The surface this binder covers on hydrogenase maturation factor HypA from Dechloromonas aromatica combines an exposed strand edge, a neighboring helical face and the amino terminus. An 80-residue minibinder lays its own strand along that edge and sets its helices against the face. Every structure and binding effect described here comes from computation rather than measurement.

Target sequence: MHEMSLAEGVLQLVEDTARRESASRVKLVVLEIGRLSSVEPEAIKFCFEAVTHGSIAQGAALEIIAVPGAGWCMQCAETVPMTELYGACPTCGSHQVQPTGGTEMRVKEIEIE

Starting binder sequence: QIKRIRFKDATLPANEPLTDAEQDENAAELFARAKKVDLTREQNRELLWFARFWKRQARSKKALEILDDMERYALRKLAE

Predicted structure:
């Protein structure tokens, strides 16, 4: 259910930015979504369309870039790929892996006119 | 005419748990917006999927009731 609050946060950031730039319309919003986050891409797309209706961002395309999970394996002393939060290191099988990337959602860029 | 604005550090709080009040508000707002628009058949299928998806996550009794209503609304629209 975070997707609604997140979509509202995206819209607020985008509107504030578009107003500062004296834009008349937002055409594209690019999001980065970490694969280790709890955010479902299809859900955020639906929520984004709903919250942008009647706003400067109505009809804007939404591009989602998936950010792979990464973690520091304490046993290997190196960064390894992570496909799930409590998963084992793919090299050594240790569960002592601390997430270092792919856990967050961010707005990367917008296109305005 | 077209301008690209790149954000240096625009992270959103994707991992913070929702309070019951926030769950209620999010469900109610989405359903209210869905009811104001003449959704296509495909959009009603998406609404049905979201109602069911969010019901698996919701902890608030009020949010679950709203999501039940949303599910019934979508099913009725698909039957028309």
């Amino acid at each position: 259910m975070h997707e609604m609050s997140l979509a509202e946060g995206v819209l607020q950031l985008v509107e504030d930015t578009a107003r500062r730039e004296s834009a008349s319309r937002v055409k594209l919003v690019v999001l980065e979504i970490g694969r280790l986050s709890s955010v479902e891409p299809e859900a955020i797309k639906f929520c984004f369309e709903a919250v942008t209706h009647g706003s400067i961002a109505q009809g804007a395309a939404l591009e989602i870039i998936a950010v792979p999970g990464a973690g520091w394996c304490m046993q290997c002393a190196e960064t390894v790929p992570m496909t799930e939060l409590y998963g084992a290191c793919p090299t050594c099988g240790s569960h002592q892996v601390q997430p270092t990337g792919g856990t967050e959602m961010r707005v990367k860029e917008i296109e305005i006119e | 005419q077209i301008k690209r604005i790149r954000f240096k550090d625009a992270t959103l709080p994707a991992n913070e748990p929702l309070t019951d009040a926030e769950q209620d508000e999010n469900a109610a707002e989405l359903f209210a917006r869905a009811k104001k628009v003449d959704l296509t058949r495909e959009q009603n299928r998406e609404l049905l999927w979201f109602a069911r998806f969010w019901k698996r996550q919701a902890r608030s009794k009020k949010a679950l009731e709203i999501l039940d209503d949303m599910e019934r609304y979508a099913l009725r629209k698909l039957a028309e």

Does binding get worse or better when the binder takes L18Q and N26F? Far worse, by prediction. In the starting design, L18 rests against target M1 and H2, while N26 touches target M4 and hydrogen-bonds to S5 and the M1 backbone. This candidate cannot be placed reliably, so its contacts are unknown. Removing both a nonpolar side chain and a hydrogen-bonding one near the target's amino terminus may be too much, and we stay with the start.

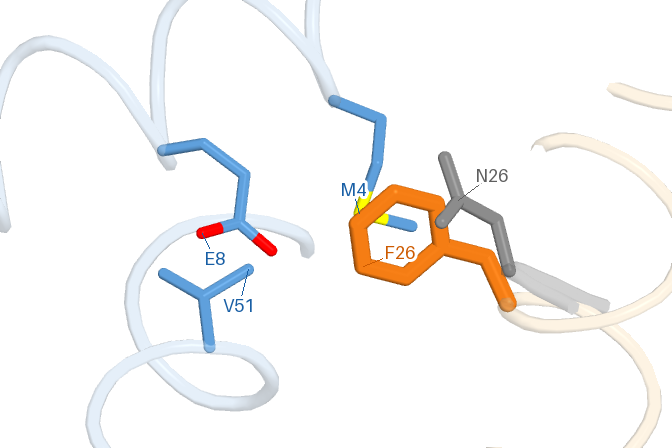
N26F near target M4, E8 and V51, with the old binder laid onto the new pose, the old side chain gray, the new one orange and target residues blue. The close-ups each come from a single predicted structure, whose polar contacts are dashed; the text goes by what most predictions agree on, which may be fewer bonds.

Is there any binding penalty from E25R with E29A? None; the prediction is a bonus. Binder E25 has no steady partner, whereas R25 forms a salt bridge with target E8. Binder E29 lies against target M4 but also near that same E8; alanine removes the charge and only grazes M4. Replacing repulsion with attraction is the likely benefit, and both substitutions carry forward.

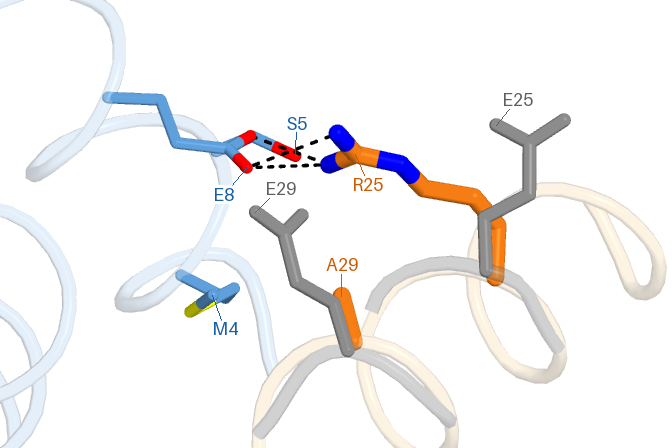
E29A and E25R beside target M4, S5 and E8.

What is the expected outcome of A10D with E46I? Diminished binding, in the model. Binder A10 touches target V107 and shares a backbone hydrogen bond with it. Aspartate gives up both and meets target L13, a nonpolar neighbor poorly suited to a charge. At binder position 46, isoleucine still touches target F46. Either substitution could be responsible, and neither is kept.

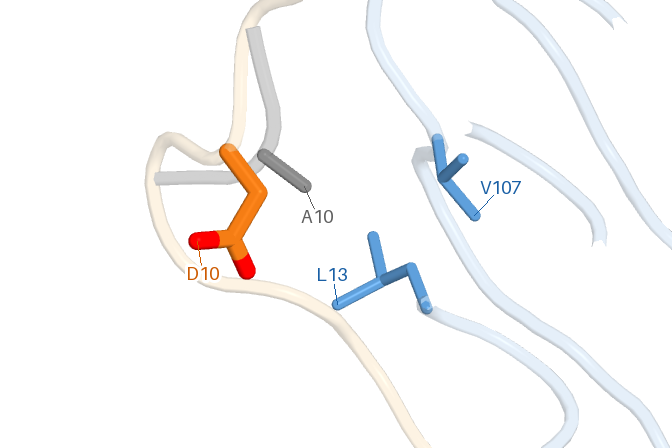
A10D with target L13 and V107.

Could L12F, N26D and Q57R cost the binder some grip? Yes, the predicted grip loosens. Binder F12 extends the leucine's contacts to target L6, L13 and V107, and R57 gains a salt bridge with target E3. But binder D26 and R57 both lose hydrogen bonds to the target's M1 backbone, and D26 brings a negative charge near target E8. Those costs may outweigh the gains, and the whole set is dropped.

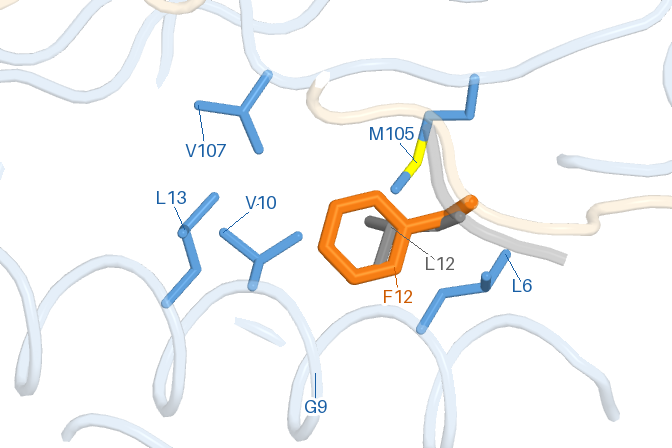
L12F among target L6, G9, V10, L13, M105 and V107.

Give me a call on K3R: keep, cut, or indifferent? Indifferent; computed binding is flat. Lysine and arginine both form a salt bridge with target E21 and pair with the backbone of target I112. Arginine adds a hydrogen bond to the E21 backbone without evident benefit, so lysine stays.

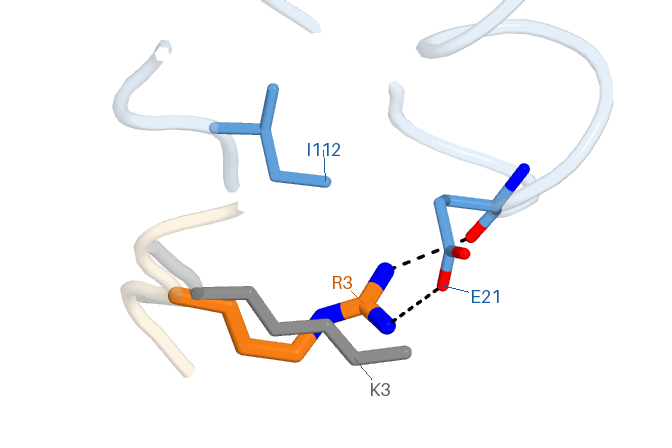
K3R beside target E21 and I112.

Can you tell me whether K3S with L18T makes binding worse or better? Most likely neither, according to the prediction. Serine loses the salt bridge to target E21 but retains the backbone pairing with I112, suggesting that the bridge is dispensable. Threonine keeps the leucine's contact with target H2 and lets go of M1. The best design so far is unchanged.

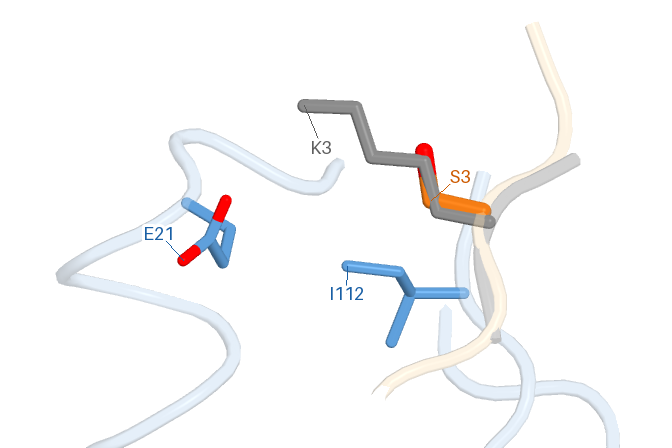
K3S with target E21 and I112.

Any binding penalty from R25K? Yes, a penalty is predicted. The arginine's salt bridge with target E8 disappears, and lysine finds no lasting contact. Positive charge alone seems insufficient here: arginine's longer reach and broad hydrogen-bonding tip probably matter. We retain R25.

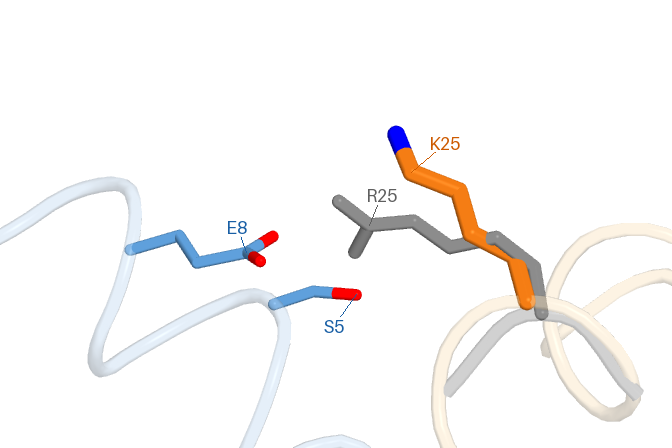
R25K near target S5 and E8.

What should we expect from E46T? Probably weaker predicted binding, though the call is uncertain. Threonine still contacts target F46 and removes a like-charge approach to target E49, so the contacts do not readily explain a loss. Perhaps a side chain branching close to the backbone, like the earlier isoleucine, suits this binder helix less well. Glutamate stays.

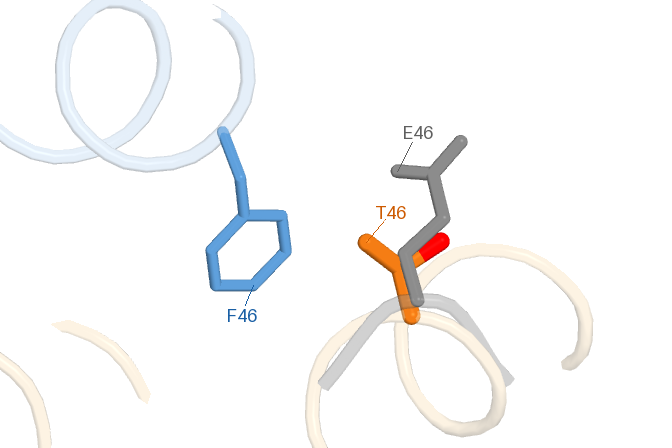
Binder substitution E46T beside target F46.

Could V37W with A58Y cost some of the hold on the target? Yes, the modelled hold loosens greatly. Binder V37 touches only target H53, while tryptophan also spreads over F46, E49 and A50. Tyrosine keeps the alanine's contact with target M1 and adds a hydrogen bond to its backbone. These additions do not explain the result, although the bulk may shift the binder, since its distant contacts with target M105 and R106 are partly lost. Both substitutions are discarded.

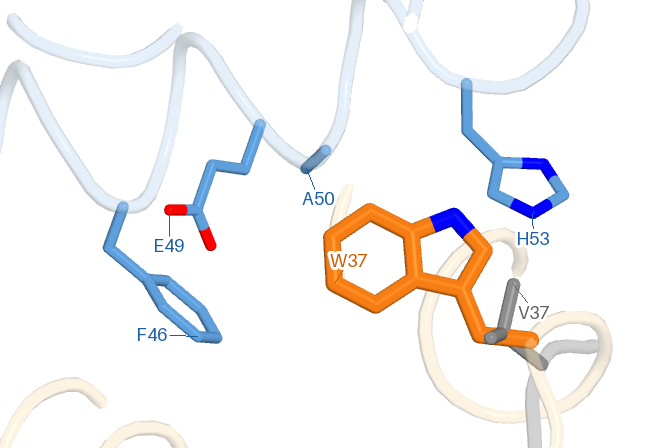
V37W with target F46, E49, A50 and H53.

Your call on V37L: keep, cut, or indifferent? Keep; predicted binding improves. Leucine lies against target H53, as valine does, so the gain is not obvious from the contacts. A somewhat longer nonpolar side chain may simply fit this edge of the interface more snugly. L37 joins the best design so far.

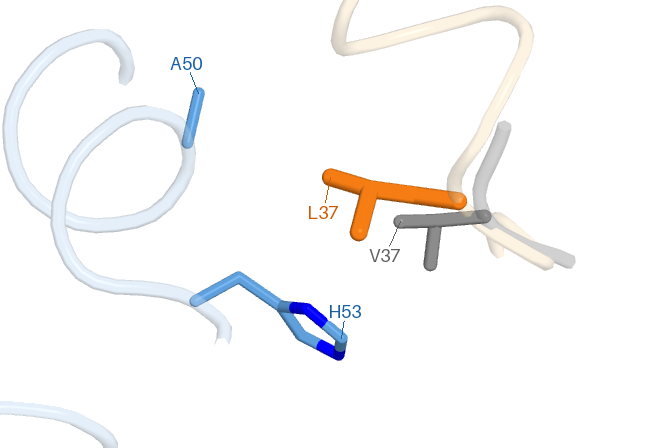
V37L beside target A50 and H53.

Does binding get worse or better with L12F, F50I and F53L? Better, the model says. Binder F12 keeps the leucine's contacts with target G9, V10 and M105 and adds L6 and L13. Binder I50 still meets target A43 and F46 but loses C47, and binder L53 stays against target E40. Fuller coverage of the nonpolar patch by F12 is a plausible reason, yet L12F also appears in an earlier losing candidate, so the credit belongs to the set. All three carry forward.

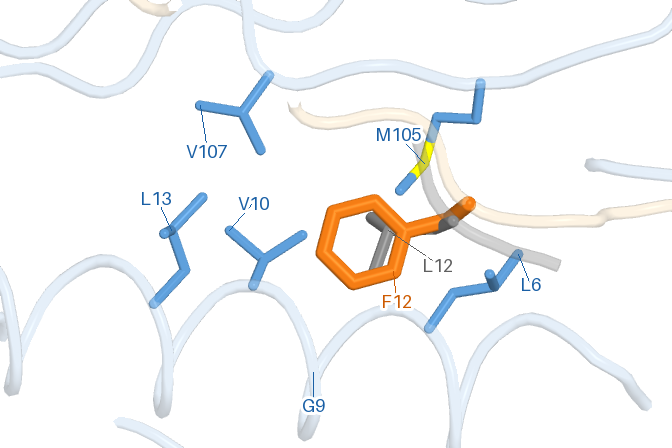
L12F surrounded by target L6, G9, V10, L13, M105 and V107.

Do Q23E and N26D bring a binding penalty? None is predicted, and no bonus either. Binder position 23 touches target M1 either way. Aspartate keeps the hydrogen bond to target S5, loses the one to the M1 backbone and sits near the like charge of target E8. That appears tolerable here, which cautions against blaming N26D alone for the earlier loss. Neither substitution is adopted.

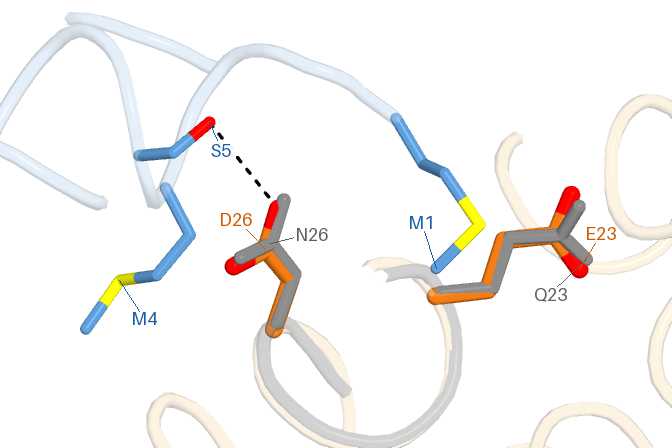
N26D and Q23E near target M1, M4 and S5.

What is the expected outcome of N26F alone? Essentially unchanged binding, as computed. The ring gives up the asparagine's hydrogen bonds and lies against target M4 and S5, perhaps trading polar contact for comparable nonpolar contact. This casts suspicion on L18Q, or on the combination, in the first candidate, although the surrounding design now differs. Asparagine remains.

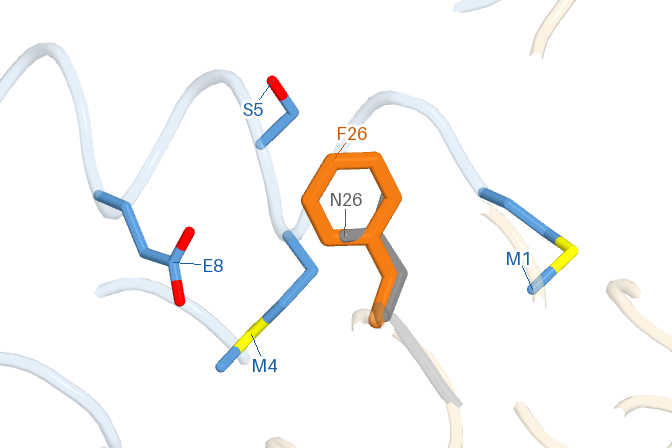
N26F with target M1, M4, S5 and E8.

Could Q1M with A14V cost the binder any grip? No, the predicted grip stays as before. Binder position 1 only brushes target I112 and E113 with either side chain. Valine exchanges the alanine's backbone hydrogen bond to target S38 for contacts with L6, S37 and V39, while binder N15 loses its contacts with target L36 and S37. The changes may cancel, and we take neither.

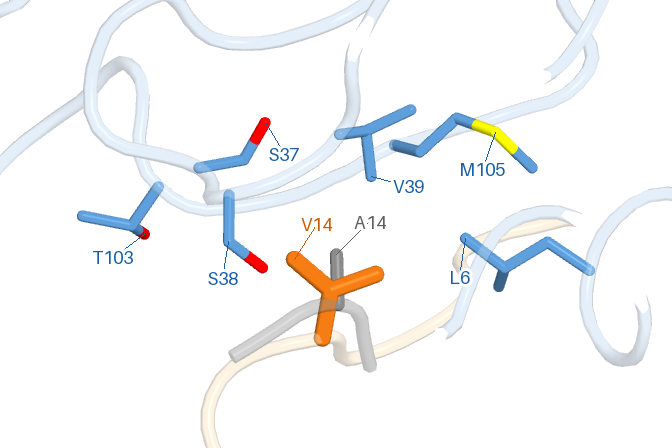
A14V among target L6, S37, S38, V39, T103 and M105.

And I2R with E46M: keep, cut, or indifferent? Indifferent; modelled binding is level. Binder I2 rests on target E111, whereas arginine forms salt bridges with target E111 and E113 but approaches the positive K27, which may offset them. Methionine keeps contact with target F46 and adds E42, consistent with a long, unbranched side chain being acceptable at binder position 46. Neither is carried forward.

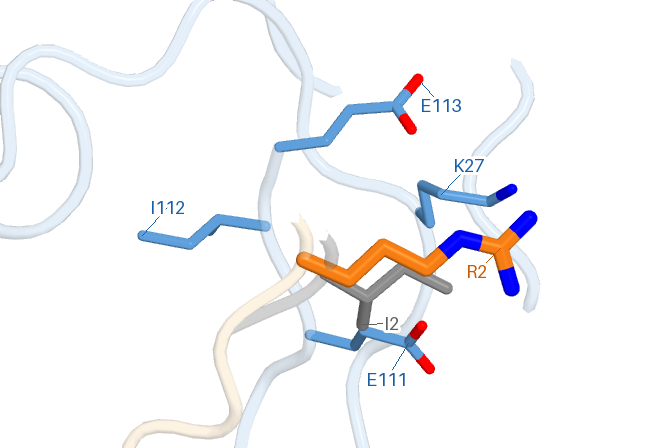
I2R beside target K27, E111, I112 and E113.

The best design overall therefore carries L12F, E25R, E29A, V37L, F50I and F53L. It is predicted to bind far better than the start, and its interface is modelled with confidence.

Final binder sequence: QIKRIRFKDATFPANEPLTDAEQDRNAAALFARAKKLDLTREQNRELLWIARLWKRQARSKKALEILDDMERYALRKLAE

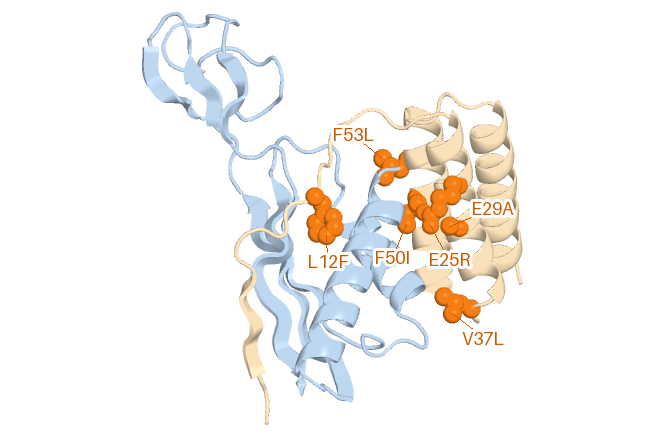
The whole final complex, with the target pale blue, the binder pale orange and side chains that differ from the start as orange spheres.

So what does this target want? Along its strand edge, the predictions favor backbone pairing from binder positions 3, 5, 7, 10 and 12, with nonpolar I5, F7 and F12 covering the adjacent surface; the charge at position 3 seems optional. Near target E8, they favor arginine at binder position 25, together with a small, neutral residue at 29. On the helical face, they favor leucine at binder position 37 and, in company with F12, medium-sized nonpolar residues at 50 and 53, while position 46 seems to suit a long, unbranched side chain. Binder L18, N26, W54 and Q57 surround the target's amino terminus, although position 26 tolerates quite different chemistry.

The predictions argue against lysine at binder position 25, probably against threonine at 46, and against the combinations L18Q with N26F, A10D with E46I, V37W with A58Y, and L12F with N26D and Q57R. Extra contacts alone do not ensure better predicted binding.